Biochemist: The target is the non-specific lipid-transfer protein AP10-like from Myrtoideae: MGSTTSNRQLAAKVLFFLIIMFMSSNPANSITCQDALKVILPCGPFALGTVPPPPSAACCSGAHTLASMADSTEARRTLCQCYKDIPPSVGIKPERVQQIPQYCKVDVTIPTDPHVDCSSIP

The starting nanobody, numbered sequentially like the target, is: QVQLVESGGGLVQAGGSLRLSCAASGSISSFLGMGWYRQAPGKQREVVATSYESGSINYADSVKGRFTISRDNDKNTVDLQMNNLKPEDTADYYCRAIRIDDDGYPTHYWGQGTQVTVSS

Predicted structure:
Amino acid sequence: MGSTTSNRQLAAKVLFFLIIMFMSSNPANSITCQDALKVILPCGPFALGTVPPPPSAACCSGAHTLASMADSTEARRTLCQCYKDIPPSVGIKPERVQQIPQYCKVDVTIPTDPHVDCSSIP
Amino acid sequence: QVQLVESGGGLVQAGGSLRLSCAASGSISSFLGMGWYRQAPGKQREVVATSYESGSINYADSVKGRFTISRDNDKNTVDLQMNNLKPEDTADYYCRAIRIDDDGYPTHYWGQGTQVTVSS
Repeated sequence: MGSTTSNRQLAAKVLFFLIIMFMSSNPANSITCQDALKVILPCGPFALGTVPPPPSAACCSGAHTLASMADSTEARRTLCQCYKDIPPSVGIKPERVQQIPQYCKVDVTIPTDPHVDCSSIP
Repeated sequence: QVQLVESGGGLVQAGGSLRLSCAASGSISSFLGMGWYRQAPGKQREVVATSYESGSINYADSVKGRFTISRDNDKNTVDLQMNNLKPEDTADYYCRAIRIDDDGYPTHYWGQGTQVTVSS
């Protein structure tokens, strides 16, 4: 009946909710961070390191869908900034994020390096 | 799965108007996002207008003030009203939708397109 895993699931849900609230306070011209998060959310456990490689099929489907949404300079710059704005306390592992395009066979149109200058993206 | 069928394309003189409609096989209220894209001969496909569940509605700079994307829940369509049309608006226009499919996967779908030709 009881579940000790429910505390970790609750904490993850709270963290994702806080990410959504922070992202949705940043207005965007073509796509919001909230729109992007809904699509890429299945990649959360992989990006946090709570599951082993490879990313789930749902994560890969989300990655392909997100790439299709990165269809203008403004969208790509917005998505770049969404990633950079994730607070470090969330625990996203940049090396895991960088692996998603490789495992999922997604053409990268959005840099996965959190140090990039998003305004320089074509 | 989801089928999208565009209609309303055709030949129109510059300065004229045209209304495109995208009929969906599922309720449009279930989609995370919908949009209109276009592709002119020899060019890459480009975004025209996007509408996401968050309430975000965005337009390409080249169409701002002339085009309006809207949802018609009664007809279950997403429409693109195109006013003050210019020859450079000539293209194939495609509807795209985004949803979580029945297996829980975020997925996108495209229509087959409708041709718009704007003559001088």

Structural biologist: All structures and binding outcomes here come from computed models, not measurements.

Biochemist: What happens with S56→Y and N58→M in the binder's CDR2, plus Y105→S in CDR3?

Structural biologist: Predicted binding is much weaker. Originally S56 grazes target residues S30, I31, T32 and D35, N58 rests on target S30, and Y105 lies against target A57, A58 and S61. The variant has no reliable docking position, so I cannot single out a substitution. The starting design remains the baseline.

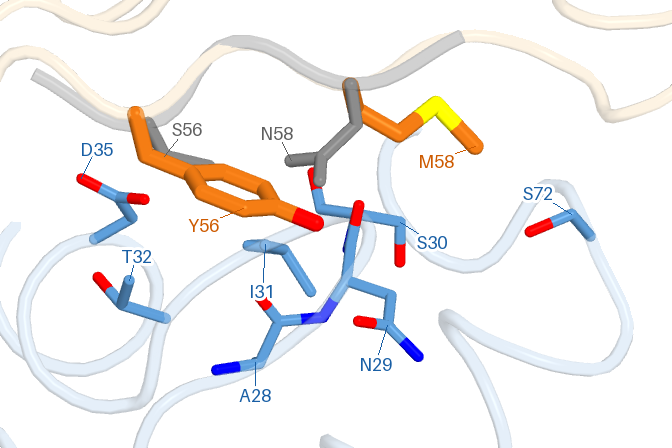
S56→Y and N58→M overlaid on the earlier pose near target S30, I31, T32 and D35, with old side chains gray, new ones orange and target residues blue. In every panel, a dashed line is a polar contact in that particular model; the text follows the consensus of the predictions, so the two can differ.

Biochemist: And E53→P in CDR2?

Structural biologist: Computed binding goes down sharply. E53 forms a salt bridge with target K38, whereas the variant finds no convincing pose. Proline removes the charge and restricts the backbone, and either could matter. E53 stays.

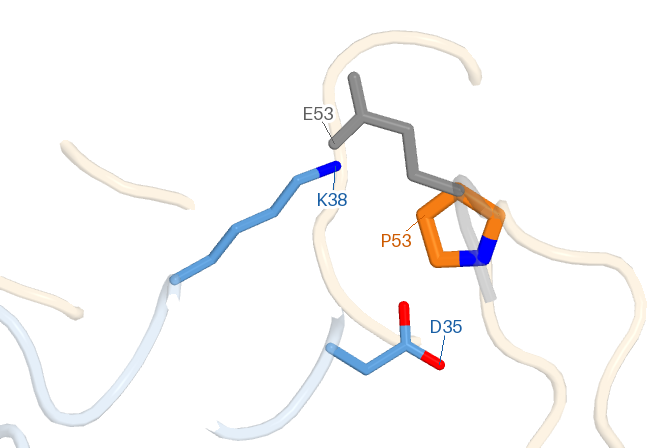
E53→P beside target D35 and K38.

Biochemist: What does H108→R do in CDR3?

Structural biologist: Predicted affinity increases greatly. Histidine packs against target S68 and hydrogen-bonds to it. Arginine instead lies along target H64 and T65, hydrogen-bonding to T65, so its longer reach seems to suit this helix.

Other hydrogen bonds shift too. Binder Y37 gains one to the target's S68 backbone, and binder N58 to target D71 and S72. Binder R96 loses its bond to the S68 backbone, and the backbone of binder P106 lets go of target T65. This variant becomes the baseline.

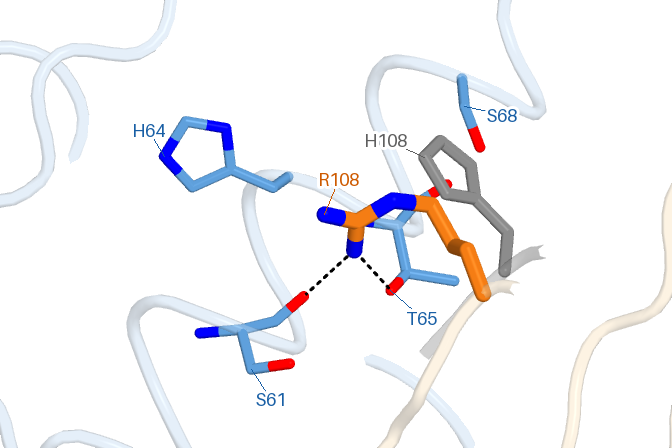
H108→R with target S61, H64, T65 and S68.

Biochemist: How about Y52→F in CDR2?

Structural biologist: The predicted effect is strongly negative. Tyrosine sits against target D35 and M69; phenylalanine keeps both and adds target I31, so the contacts don't explain the drop. The hydroxyl may suit the partly polar surroundings, but that is an inference. We keep Y52.

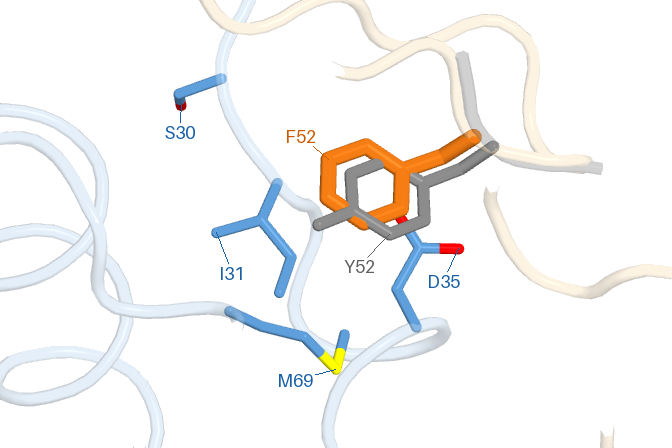
Y52→F among target S30, I31, D35 and M69.

Biochemist: What about G55→Y, in the same loop?

Structural biologist: That is expected to hurt a great deal. Glycine only brushes target A28, and tyrosine only brushes target I31. Meanwhile, the hydrogen bonds that binder Y37 and N58 gained alongside R108 disappear, and binder R96 regains the target's S68 backbone. Perhaps the loop needs glycine's flexibility to seat the binder. G55 stays.

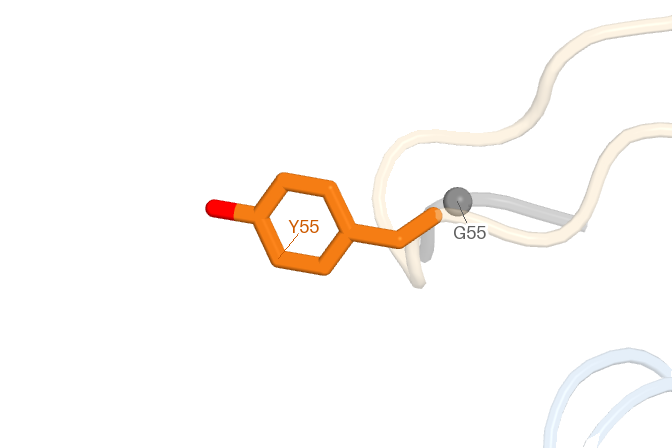
G55→Y, with no target residue close enough to draw.

Biochemist: And T50→N in CDR2?

Structural biologist: Predicted binding is essentially unchanged. Threonine has no consistent target contact, and asparagine only just reaches target D71, probably too lightly to matter. The baseline keeps T50.

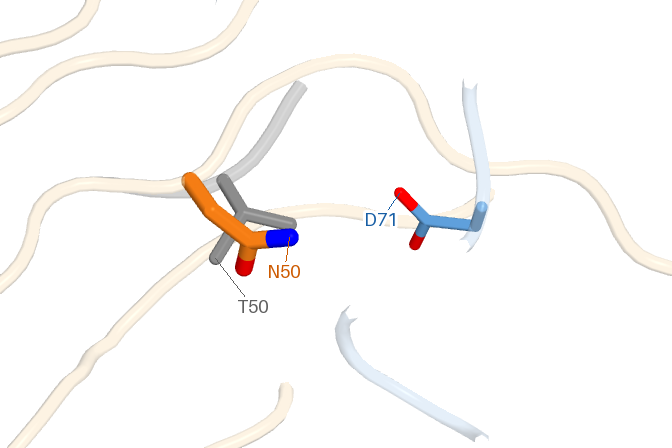
T50→N near target D71.

Biochemist: What does F31→L do in CDR1?

Structural biologist: Computed binding stays about level. Neither side chain steadily touches the target, which fits that outcome. The substitution is not carried forward here.

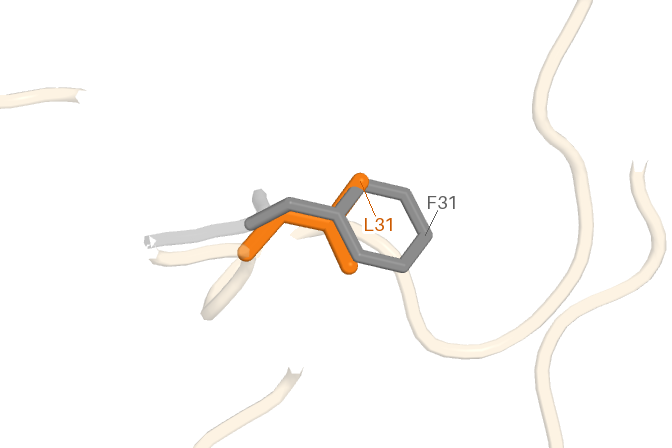
F31→L, with no target residue within drawing range.

Biochemist: Suppose Y52→L in CDR2 comes with G104→R and P106→Y in CDR3?

Structural biologist: Predicted affinity decreases steeply. In the baseline, Y52 rests on target D35 and M69, and G104 skims target P42. P106 nestles against target V39, S61 and G62, its backbone hydrogen-bonding to S61. No dependable pose emerges for the variant. Losing the tyrosine or crowding the helix with larger side chains could each contribute. None is kept.

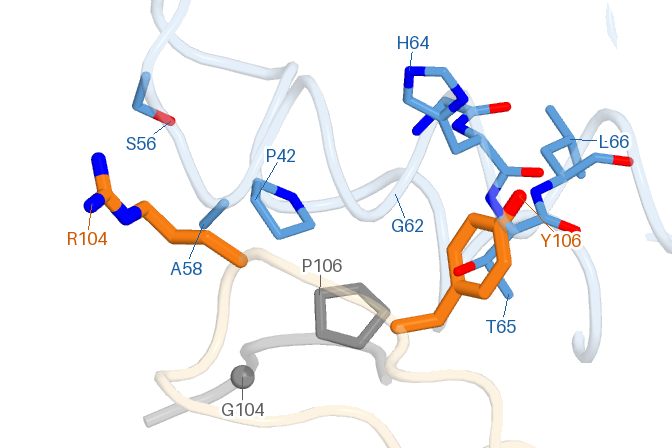
P106→Y and G104→R superimposed on the earlier pose, near target P42, A58, G62 and T65.

Biochemist: How does the binder fare with L32→F in CDR1, T50→N in CDR2 and R99→D in CDR3?

Structural biologist: Predicted binding is stronger. Leucine barely reaches target D35, K38 and V39, while phenylalanine packs against them and target M69. N50 now hydrogen-bonds to target D71, which threonine does not contact. Position 99 has no steady contact either way. Binder S56 also gains a hydrogen bond to target D35, and binder P106 packs against target T65.

The larger ring plausibly fills space between the helices, but I cannot assign the credit. T50→N alone made little predicted difference, though it may help in this company. All three enter the baseline.

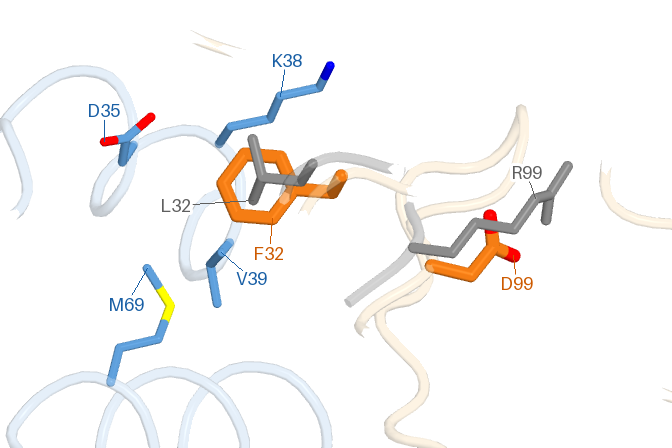
L32→F and R99→D, with target D35, K38, V39 and M69.

Biochemist: What about Y52→W, E53→Y and G55→I, all in CDR2?

Structural biologist: Computed binding goes down a long way. Beforehand, Y52 lies against target I31, D35 and M69, E53 pairs with target K38, and G55 has no steady contact. The variant cannot be placed with confidence. It removes the salt bridge and adds bulk at positions already sensitive to single substitutions, though their shares are unknown. The baseline stands.

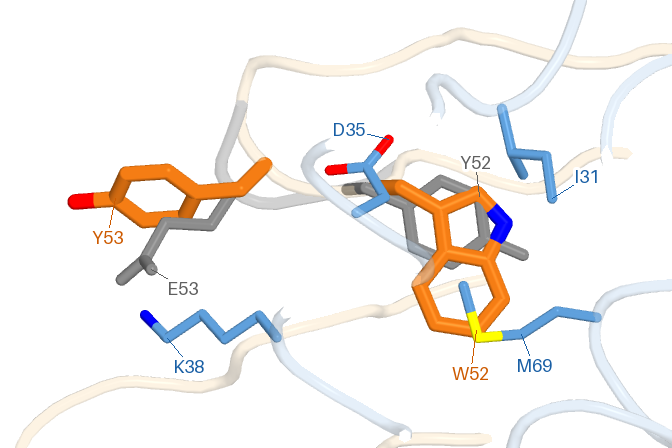
Y52→W and E53→Y laid onto the earlier pose beside target I31, D35, K38 and M69.

Biochemist: And Y105→V in CDR3?

Structural biologist: The predicted effect is roughly neutral. Tyrosine covers target A57, A58 and S61; valine retains only A58, while binder P106 picks up target V39. The ring seems dispensable, perhaps because its neighbor compensates. With no predicted gain, Y105 stays.

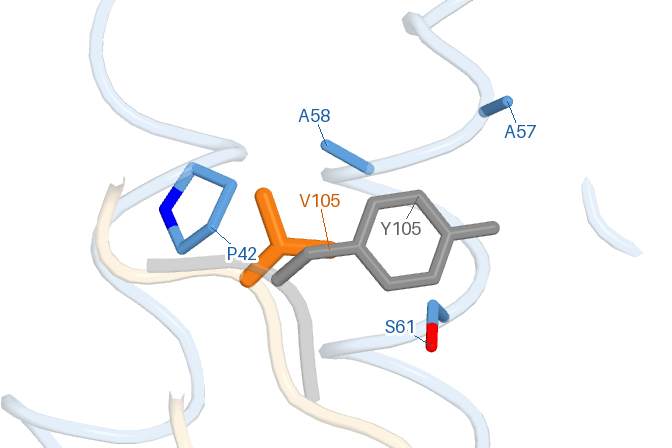
Y105→V near target P42, A57, A58 and S61.

Biochemist: What follows from S56→E and Y59→R in CDR2, with R96→Y in CDR3?

Structural biologist: Together they are expected to hurt badly. S56 hydrogen-bonds to target D35, Y59 grazes target N29, and R96 hydrogen-bonds to target S68. The variant has no trustworthy pose. Glutamate could repel D35, and tyrosine may not replace arginine's bond, but neither idea is tested separately. All are dropped.

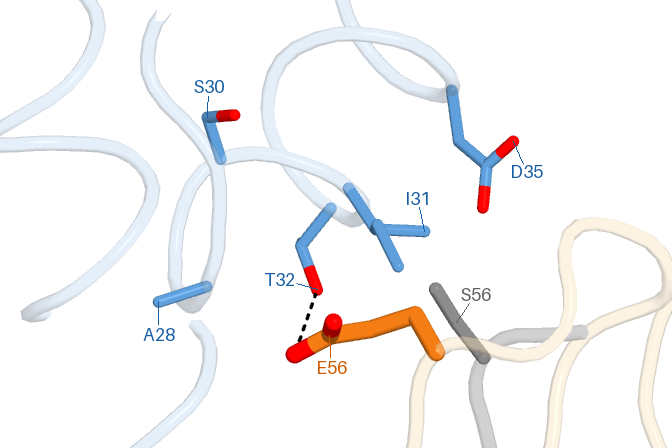
S56→E near target S30, I31, T32 and D35.

Biochemist: What does F31→L do on the present baseline?

Structural biologist: Here predicted affinity increases. Neither residue holds a target contact, and binder I100 and P106 lose their packing on target V39 and T65 respectively, so the contacts don't account for the gain. Its neighbor is now F32, which might change how CDR1 settles. L31 joins the baseline.

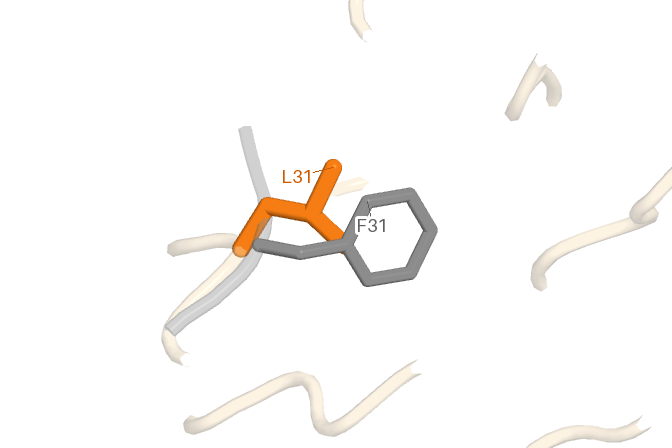
F31→L, with no target residue near enough to show.

Biochemist: And N50→T and S54→H in CDR2, with I98→V in CDR3?

Structural biologist: Predicted binding is far weaker. N50 and S54 hydrogen-bond to target D71 and D35 respectively, and I98 leans on target T65. The variant's placement is too uncertain to read contacts from. Disturbing both aspartate contacts could be costly, as could shortening I98. We retain the baseline.

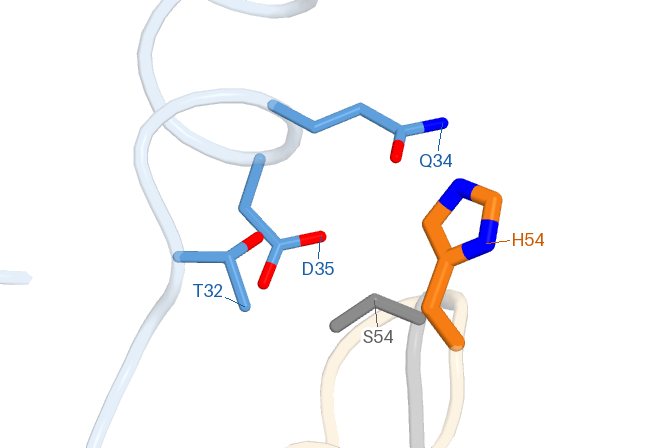
S54→H overlaid on the earlier pose near target T32, Q34 and D35.

Biochemist: What about I57→T in CDR2, with D102→G and Y105→F in CDR3?

Structural biologist: Computed binding hardly moves. I57 makes a backbone-to-backbone hydrogen bond with target S30, whereas threonine merely brushes target N29 and S30. Position 102 makes no steady contact with either residue, and F105 covers target A57, A58 and S61 as tyrosine does. The changes seem tolerated together, but none is adopted.

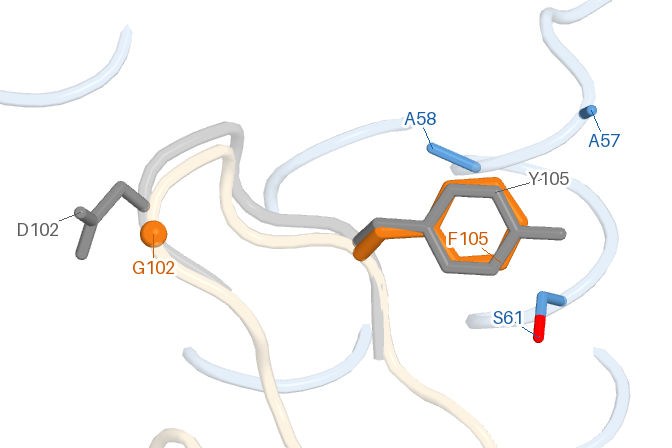
Y105→F and D102→G, with target A57, A58 and S61.

Biochemist: Which design is best overall?

Structural biologist: The one carrying F31→L, L32→F, T50→N, R99→D and H108→R. Its predicted binding is much stronger than the starting design's, and its interface is confidently modelled.

Its sequence is: QVQLVESGGGLVQAGGSLRLSCAASGSISSLFGMGWYRQAPGKQREVVANSYESGSINYADSVKGRFTISRDNDKNTVDLQMNNLKPEDTADYYCRAIDIDDDGYPTRYWGQGTQVTVSS

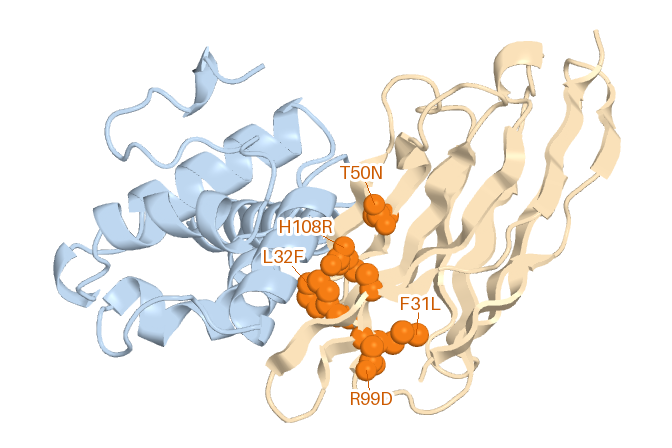
The final complex, with the target pale blue, the binder pale orange and side chains that differ from the start as orange spheres.

Biochemist: So what does this target want from a binder?

Structural biologist: The predictions favor hydrophobic packing edged with polar partners. On the binder, arginine at 108 against target H64 and T65 is the clearest single gain. Aromatic F32 and Y52 share target M69, and acidic E53 meets target K38. Small hydroxyl side chains at binder 54 and 56 serve target D35, while binder N50 and R96 hydrogen-bond to target D71 and S68. Binder I98 and P106 pack along the target helix spanning S61 to T65, although several of these residues are never varied alone.

Binder position 105 accepts valine or an aromatic ring, and leucine at 31 is favored only in the later background. The models argue against removing Y52's hydroxyl, putting proline at 53, or replacing G55 with a bulky side chain.